# Shaping a nanobody against a DnaA N-terminal domain-containing protein

The target is a DnaA N-terminal domain-containing protein from Bacteriovoracales.

Target sequence: MGYSTKQAEDRLKRSINHRLKEILNTERDNPVLKAQHSWSIVSEQLRFILGEEVHRQWFQKAKPLVLNNKILILQTHSTFAAQWINTHYQELVENLLKSQDRNLSCFFIAPKKTTRKSHFCSK

Starting nanobody, numbered sequentially rather than by an antibody scheme: QVQLQESGGGLVQAGGSLRLSCAASGTTFNINAMGWYRQAPGKERELVASIFNNGLIIYADSVKGRFTISRDNAKNTVYLQMNSLKPEDTAVYYCAVHKILNRRTGALYKYWGQGTQVTVSS

Folding the sequences together gives this model.
């Protein structure tokens, strides 16, 4: 797998898996729990800044997966939502994250493919 | 739908101060965030300071303690007070605003000013 359109997602998945192995060695620094905590703060800020309806539409269902190497990885409810959020909101979300730690950034990824709809995208 | 006009740039000696202003006009109610970015020659544009409609304020580490962002809601104007200026602060400073234009989709747009030059001599 080279660095095609799927390359960024695959590189991220490999990085996430490597980091999860390291969790067993550093109990106090759980990247999944850090992601959940960081996102809970930003999600509440987004609700106030953008309003309830915009928050419900794009952010309420987002799932924080991991906070690794200062990158918060979030999974959206649809492929379209990931694209929309990364195009329009990614910088705003990063600015809010920087209020917690200046080095933080974020990336929104599409949900995992299902066998019902994504046979060409299955590996 | 939003026009931004920066002012207050110029040439100043190291250790000096400048105050930047950015007046927003057009459809200016319910602005979600206002802020300042800068771009030095050969570098990428970077966030300097931002103020959100919930009152949260963010500074880049390089300017923290020296720069202060503030907002006058009655005038739809954001200010950047820059103290203890250093040669590395030399850049074009841009005002930026984030605003939702379409409540149905939640489309968030960013508007930019034309920029104002800040030059800090050593």
């Amino acid at each position: 797998m080279g660095y095609s359109t799927k390359q960024a997602e695959d590189r991220l998945k490999r990085s996430i898996n490597h980091r999860l192995k390291e969790i067993l060695n550093t109990e106090r620094d759980n990247p999944v729990l850090k992601a959940q905590h960081s996102w809970s703060i930003v999600s509440e800020q987004l609700r106030f800044i953008l309003g309830e309806e915009v928050h419900r539409q794009w952010f309420q269902k987002a799932k924080p997966l991991v906070l690794n190497n200062k990158i918060l990885i979030l999974q959206t409810h649809s492929t379209f939502a990931a694209q929309w959020i990364n195009t329009h909101y990614q910088e705003l979300v990063e600015n809010l994250l920087k209020s917690q730690d200046r080095n933080l950034s974020c990336f929104f990824i599409a949900p995992k493919k299902t066998t019902r709809k994504s046979h060409f995208c299955s590996k | 739908q939003v026009q931004l006009q920066e002012s207050g740039g110029g040439l100043v000696q190291a250790g000096g101060s400048l105050r930047l202003s950015c007046a927003a006009s057009g459809t200016t109610f319910n602005i979600n965030a206002m802020g300042w970015y800068r771009q030095a020659p050969g570098k990428e544009r970077e966030l300097v300071a931002s103020i959100f409609n919930n009152g949260l304020i963010i500074y880049a580490d390089s300017v923290k303690g020296r720069f202060t962002i503030s907002r006058d809601n009655a005038k739809n104007t954001v200010y950047l007070q820059m103290n203890s200026l250093k040669p590395e602060d030399t850049a074009v400073y841009y005002c930026a605003v984030h605003k939702i234009l379409n409540r149905r989709t939640g489309a968030l747009y960013k508007y930019w000013g034309q920029g104002t030059q800040v030059t800090v001599s050593s």

Every structure and binding outcome here is a prediction, with no experimental measurement behind it.

## Binder position 52 and the CDR loops

Do F to L at position 52, R to Y at position 104 and L to M at position 108 together do anything to the nanobody's binding? Yes, they are predicted to weaken it greatly. In the starting binder, F52 rests against target I49, L92 and L96, while R104 grazes target Q57. Binder L108 lies against target Y89 and L92, and its backbone hydrogen-bonds to target H88. The variant cannot be placed reliably, and no single swap can be blamed. The starting sequence remains the working design.

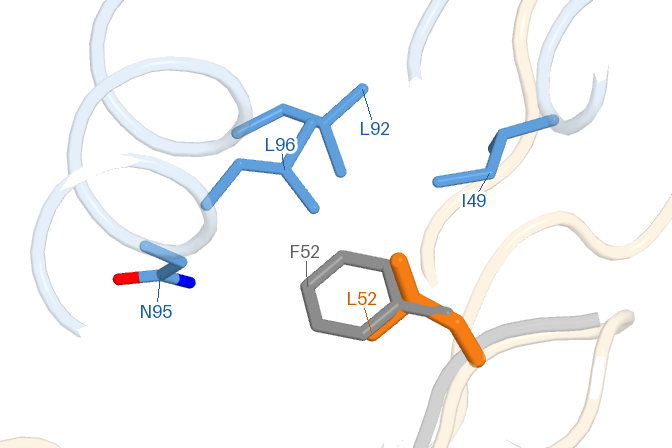
F to L at position 52, overlaid on the earlier pose near target I49, L92, N95 and L96, with the old side chain gray, the new one orange and target residues blue. The close-ups each come from a single predicted structure, whose polar contacts are dashed; some don't hold up in repeat predictions, and the text doesn't count them.

With N to Y at position 32, F to Q at position 52 and A to W at position 107, does the binder hold more tightly or more loosely? Far more loosely, the prediction says. Binder N32 normally hydrogen-bonds to the backbone of target I49, and binder A107 sits against target W84. Polar glutamine may suit F52's hydrophobic patch poorly, but the variant has no dependable pose and the three effects cannot be separated.

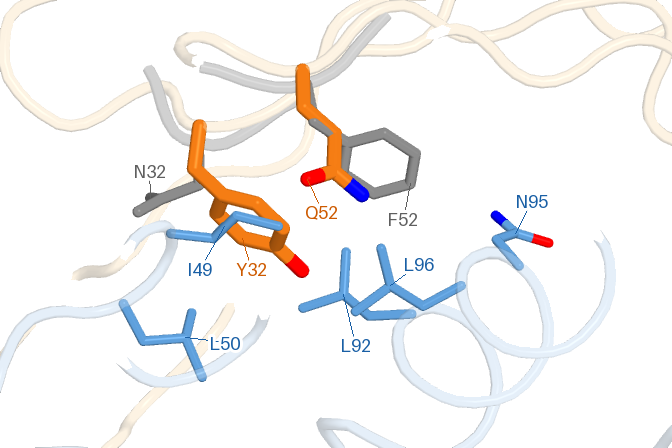
F to Q at position 52 and N to Y at position 32, overlaid on the earlier pose near target I49, L50, L92, N95 and L96.

Would F to Y at position 52, N to D at position 53 and K to R at position 110 be preferred over the working design? No, the working design is predicted to bind far better. Binder N53 touches target I49 and hydrogen-bonds to its backbone, while binder K110 forms a salt bridge with target E91. Aspartate could put an unwelcome charge beside that backbone, though the variant's placement is uncertain and no swap is isolated.

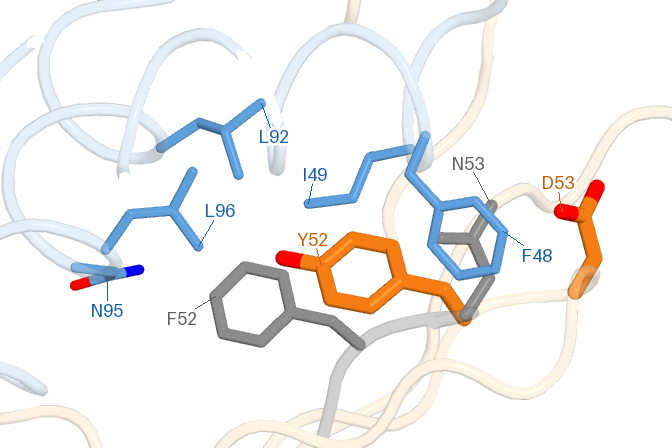
F to Y at position 52 and N to D at position 53, near target F48, I49, L92, N95 and L96.

## The CDR2 edge and CDR3

Does L to Y at position 56 improve binding? No, it makes predicted binding worse. Binder L56 only brushes target Q45 and L96, and no trustworthy pose emerges with tyrosine. Such light contacts do not explain the loss.

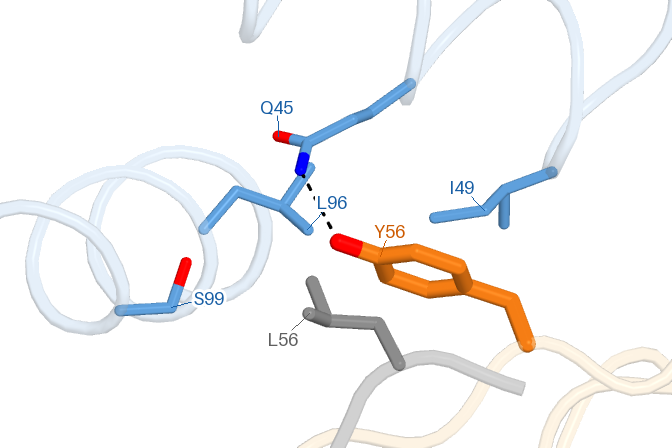
L to Y at position 56, near target Q45, I49, L96 and S99.

With A to L at position 107, does binding drop? Yes, computed binding drops sharply. The methyl group of binder A107 nestles against target W84, whereas the leucine variant cannot be placed with confidence. A larger, branched hydrocarbon may fit poorly beside that ring.

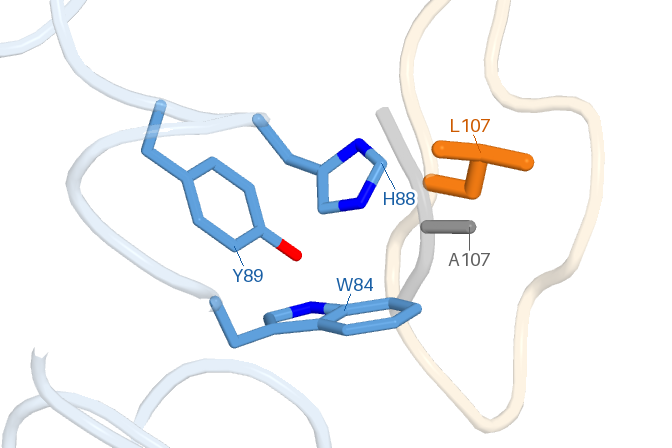
A to L at position 107, near target W84, H88 and Y89.

Does L to F at position 56 affect binding at all? Yes, it is expected to weaken it. As with tyrosine, it is unclear what replaces leucine's faint contacts with target Q45 and L96. Both rings fare worse, which suggests that their bulk or shape, rather than tyrosine's hydroxyl, is the trouble.

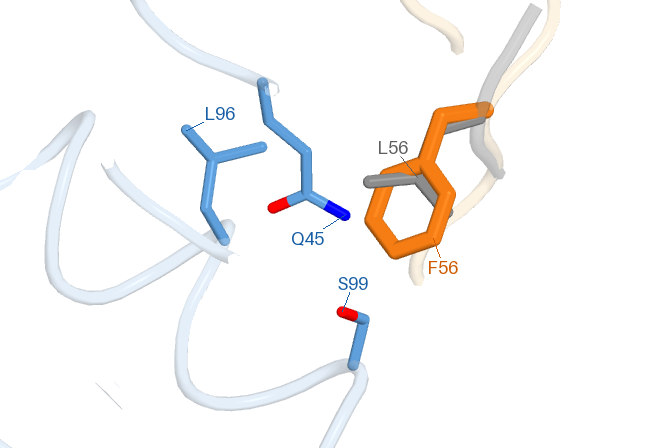
L to F at position 56, overlaid on the earlier pose near target Q45, L96 and S99.

Does H to R at position 98 make binding tighter or looser? Neither; the variant is predicted to bind about as well. Binder H98 hardly reaches target E91, while arginine forms a salt bridge with it. Meanwhile binder L108 loses contact with target L92. That loss may offset the gain, or the bridge may add little because binder K110 already pairs with E91. The working design keeps histidine.

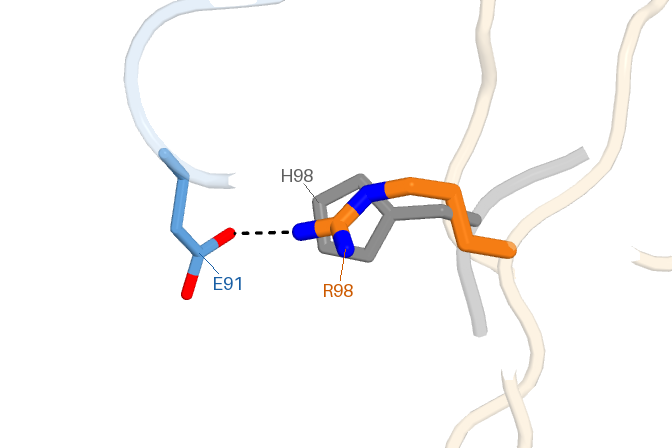
H to R at position 98, near target E91.

Would A to F at position 107 be preferred for engaging the target? No, modelled binding is far better with alanine. Its contact with target W84 gives way to an uncertain pose. Together with the leucine step, this suggests that the site tolerates bulky hydrophobic groups badly.

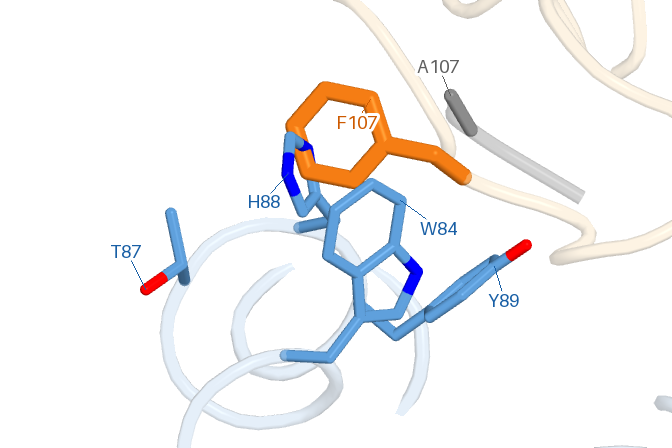
A to F at position 107, overlaid on the earlier pose near target W84, T87, H88 and Y89.

## CDR1 and CDR2 against the target helices

Does N to I at position 32 improve binding? Yes, according to the prediction. Binder N32's hydrogen bond to the backbone of target I49 is traded for nonpolar contacts with target I49 and L92. Binder R103 also gains a hydrogen bond to the backbone of target L50. Covering this hydrophobic patch seems to be worth more than the old polar link, and I32 enters the working design.

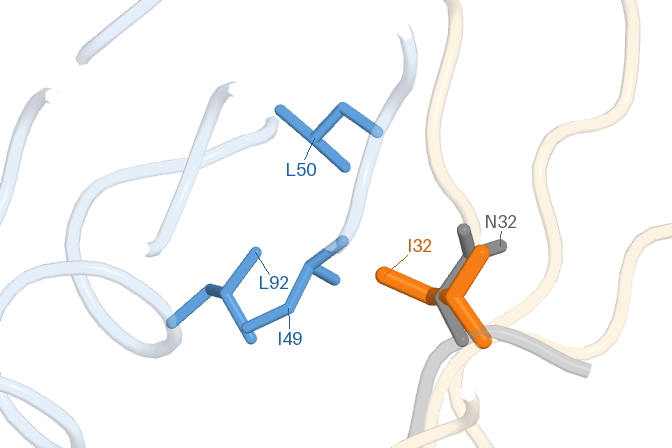
N to I at position 32, near target I49, L50 and L92.

Does binding fall with I to V at position 58? No, predicted binding holds steady. Binder I58 now touches target N95 and S99, while the shorter valine touches target K98 and S99. Binder R104 loses a backbone hydrogen bond to target Q57 at no evident cost. Either branched side chain appears adequate, and isoleucine stays.

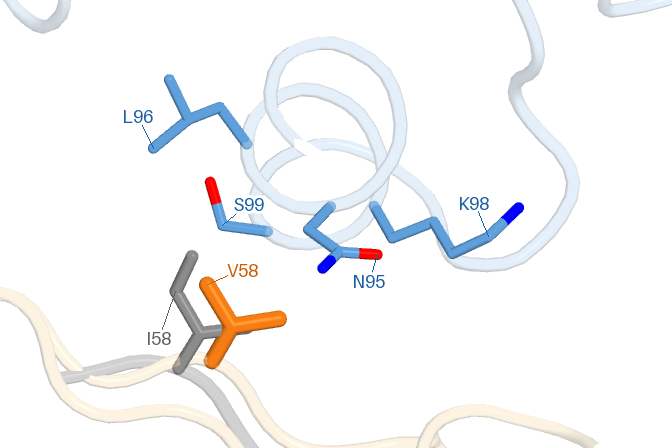
I to V at position 58, near target N95, L96, K98 and S99.

Do I to L at position 32, F to M at position 52 and N to M at position 54 change binding? Yes, they are computed to weaken it greatly. In the working design all three positions touch target I49, with binder I32 and F52 also reaching target L92. The variant has no reliable pose, so the cause is unclear, but hydrophobic character alone seems insufficient here.

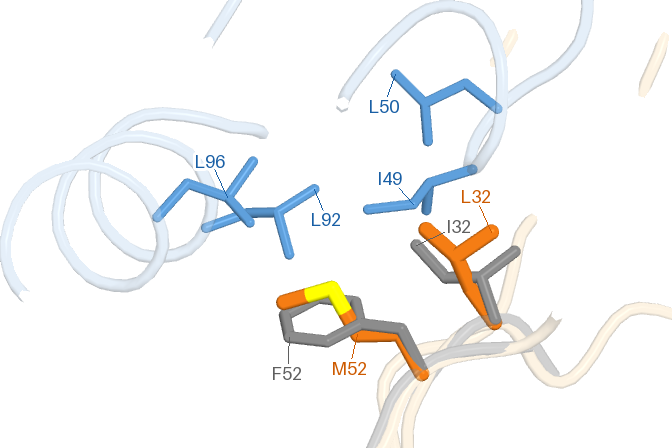
F to M at position 52 and I to L at position 32, overlaid on the earlier pose near target I49, L50, L92 and L96.

With F to W at position 52, does the binder grip more tightly or more loosely? More loosely, as modelled. Tryptophan keeps phenylalanine's contacts with target I49 and L92 but gives up L96. Binder I32 also parts from target L92, and binder R104 loses its backbone hydrogen bond to target Q57. The larger ring may unsettle the surrounding fit, and the swap is set aside.

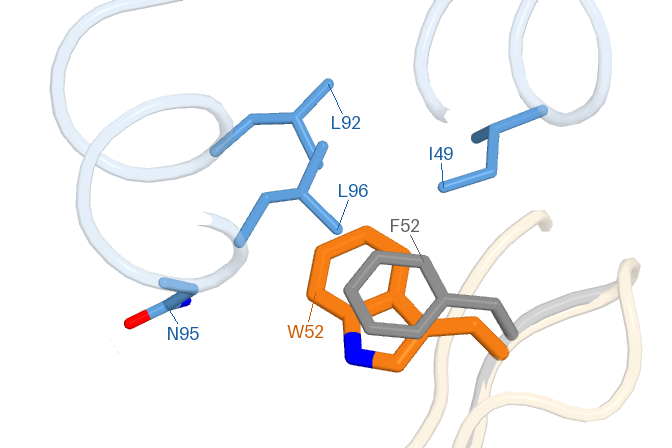
F to W at position 52, near target I49, L92, N95 and L96.

## Around the target's aromatic cluster

Would G to R at position 106 be preferred over the working design? No, the working design is expected to bind far better. The backbone of binder G106 hydrogen-bonds to target Y89, while the arginine variant finds no convincing placement. The loop may need glycine's small size or backbone freedom to approach so closely.

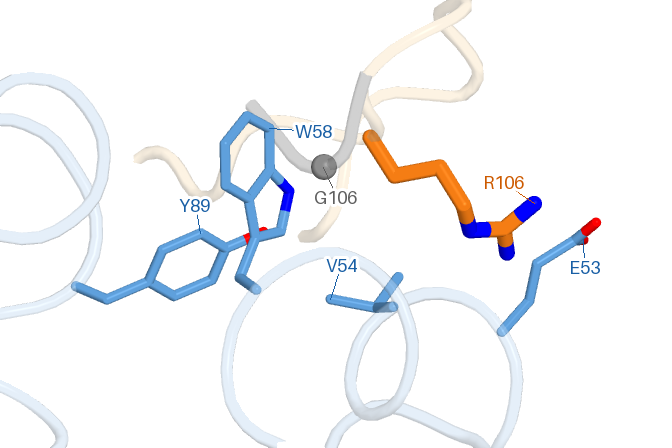
G to R at position 106, near target E53, V54, W58 and Y89.

Do F to Y at position 52, T to L at position 105 and L to S at position 108 improve binding? Yes, predicted binding improves. Binder Y52 keeps target I49 and L92, loses L96 and adds a hydrogen bond to N95. Binder L105, like threonine, rests on target W84 and makes backbone hydrogen bonds to target W58 and W84, now adding one to Y89. Binder S108 gives up leucine's packing against target H88, Y89 and L92, but keeps the backbone hydrogen bond to H88 and adds a bond to that residue's main chain.

Elsewhere, binder I32 and R104 lose their links to target L92 and Q57, respectively. The new hydrogen bonds may outweigh the losses, though no swap earns individual credit. All three join the working design.

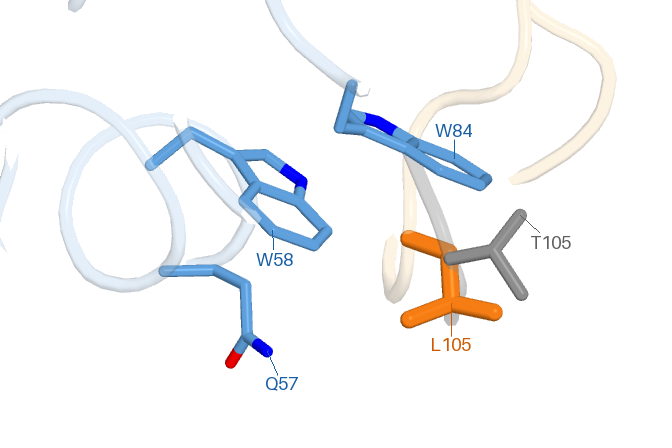
T to L at position 105, near target Q57, W58 and W84.

With A to N at position 107, does binding drop? No, it is predicted to climb. Asparagine sits against target W84 as alanine does, and the contact changes lie elsewhere. Binder I32 now meets target L50, while binder H98 touches target Y89 and hydrogen-bonds to the backbone of target H88. Binder L105 loses its backbone bonds to target W84 and Y89, and binder D61 keeps only its salt bridge with target R102. A compact polar group may let the loop resettle, but the contacts do not fully explain the gain. N107 is carried forward.

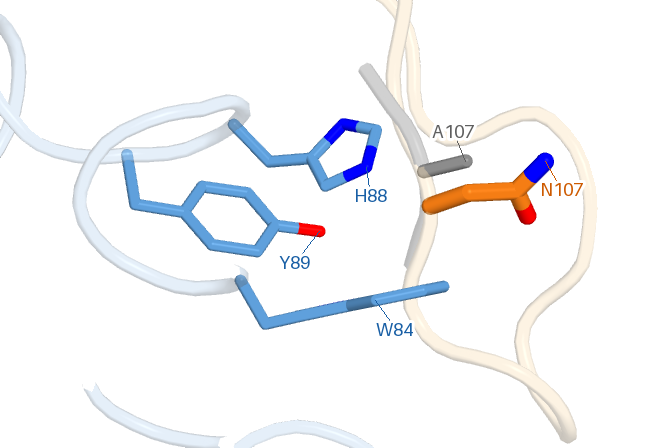
A to N at position 107, near target W84, H88 and Y89.

## The whole interface

The best design carries I32, Y52, L105, N107 and S108. It is predicted to bind far better than the start, with a confidently modelled interface.

Its sequence: QVQLQESGGGLVQAGGSLRLSCAASGTTFNIIAMGWYRQAPGKERELVASIYNNGLIIYADSVKGRFTISRDNAKNTVYLQMNSLKPEDTAVYYCAVHKILNRRLGNSYKYWGQGTQVTVSS

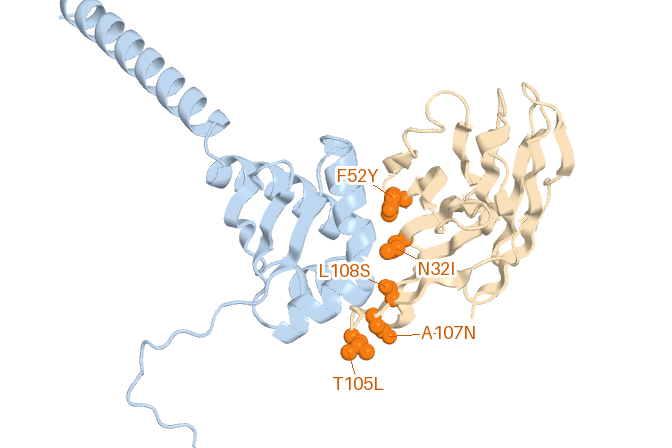
The final complex, with the target pale blue, the binder pale orange and side chains that differ from the start as orange spheres.

The predictions favor a binder that covers two neighboring patches. Over target I49, L50 and L92, they favor isoleucine at binder position 32 and a single aromatic ring at 52, where tyrosine can also reach target N95. Along target W58, W84, H88 and Y89, they favor a close CDR3 held by backbone hydrogen bonds, with glycine at 106 and asparagine at 107. Binder L105 and S108 are supported only in combination with Y52.

Around these patches, the best design retains binder N53 and N54 against target I49, binder Y37 and K110 against target E91, and binder D61 against target R102. Binder position 58 accepts isoleucine or valine, and 98 histidine or arginine, in the designs where they are tried. The predictions argue against tryptophan at 52, phenylalanine or tyrosine at 56, arginine at 106 and bulky hydrophobic side chains at 107.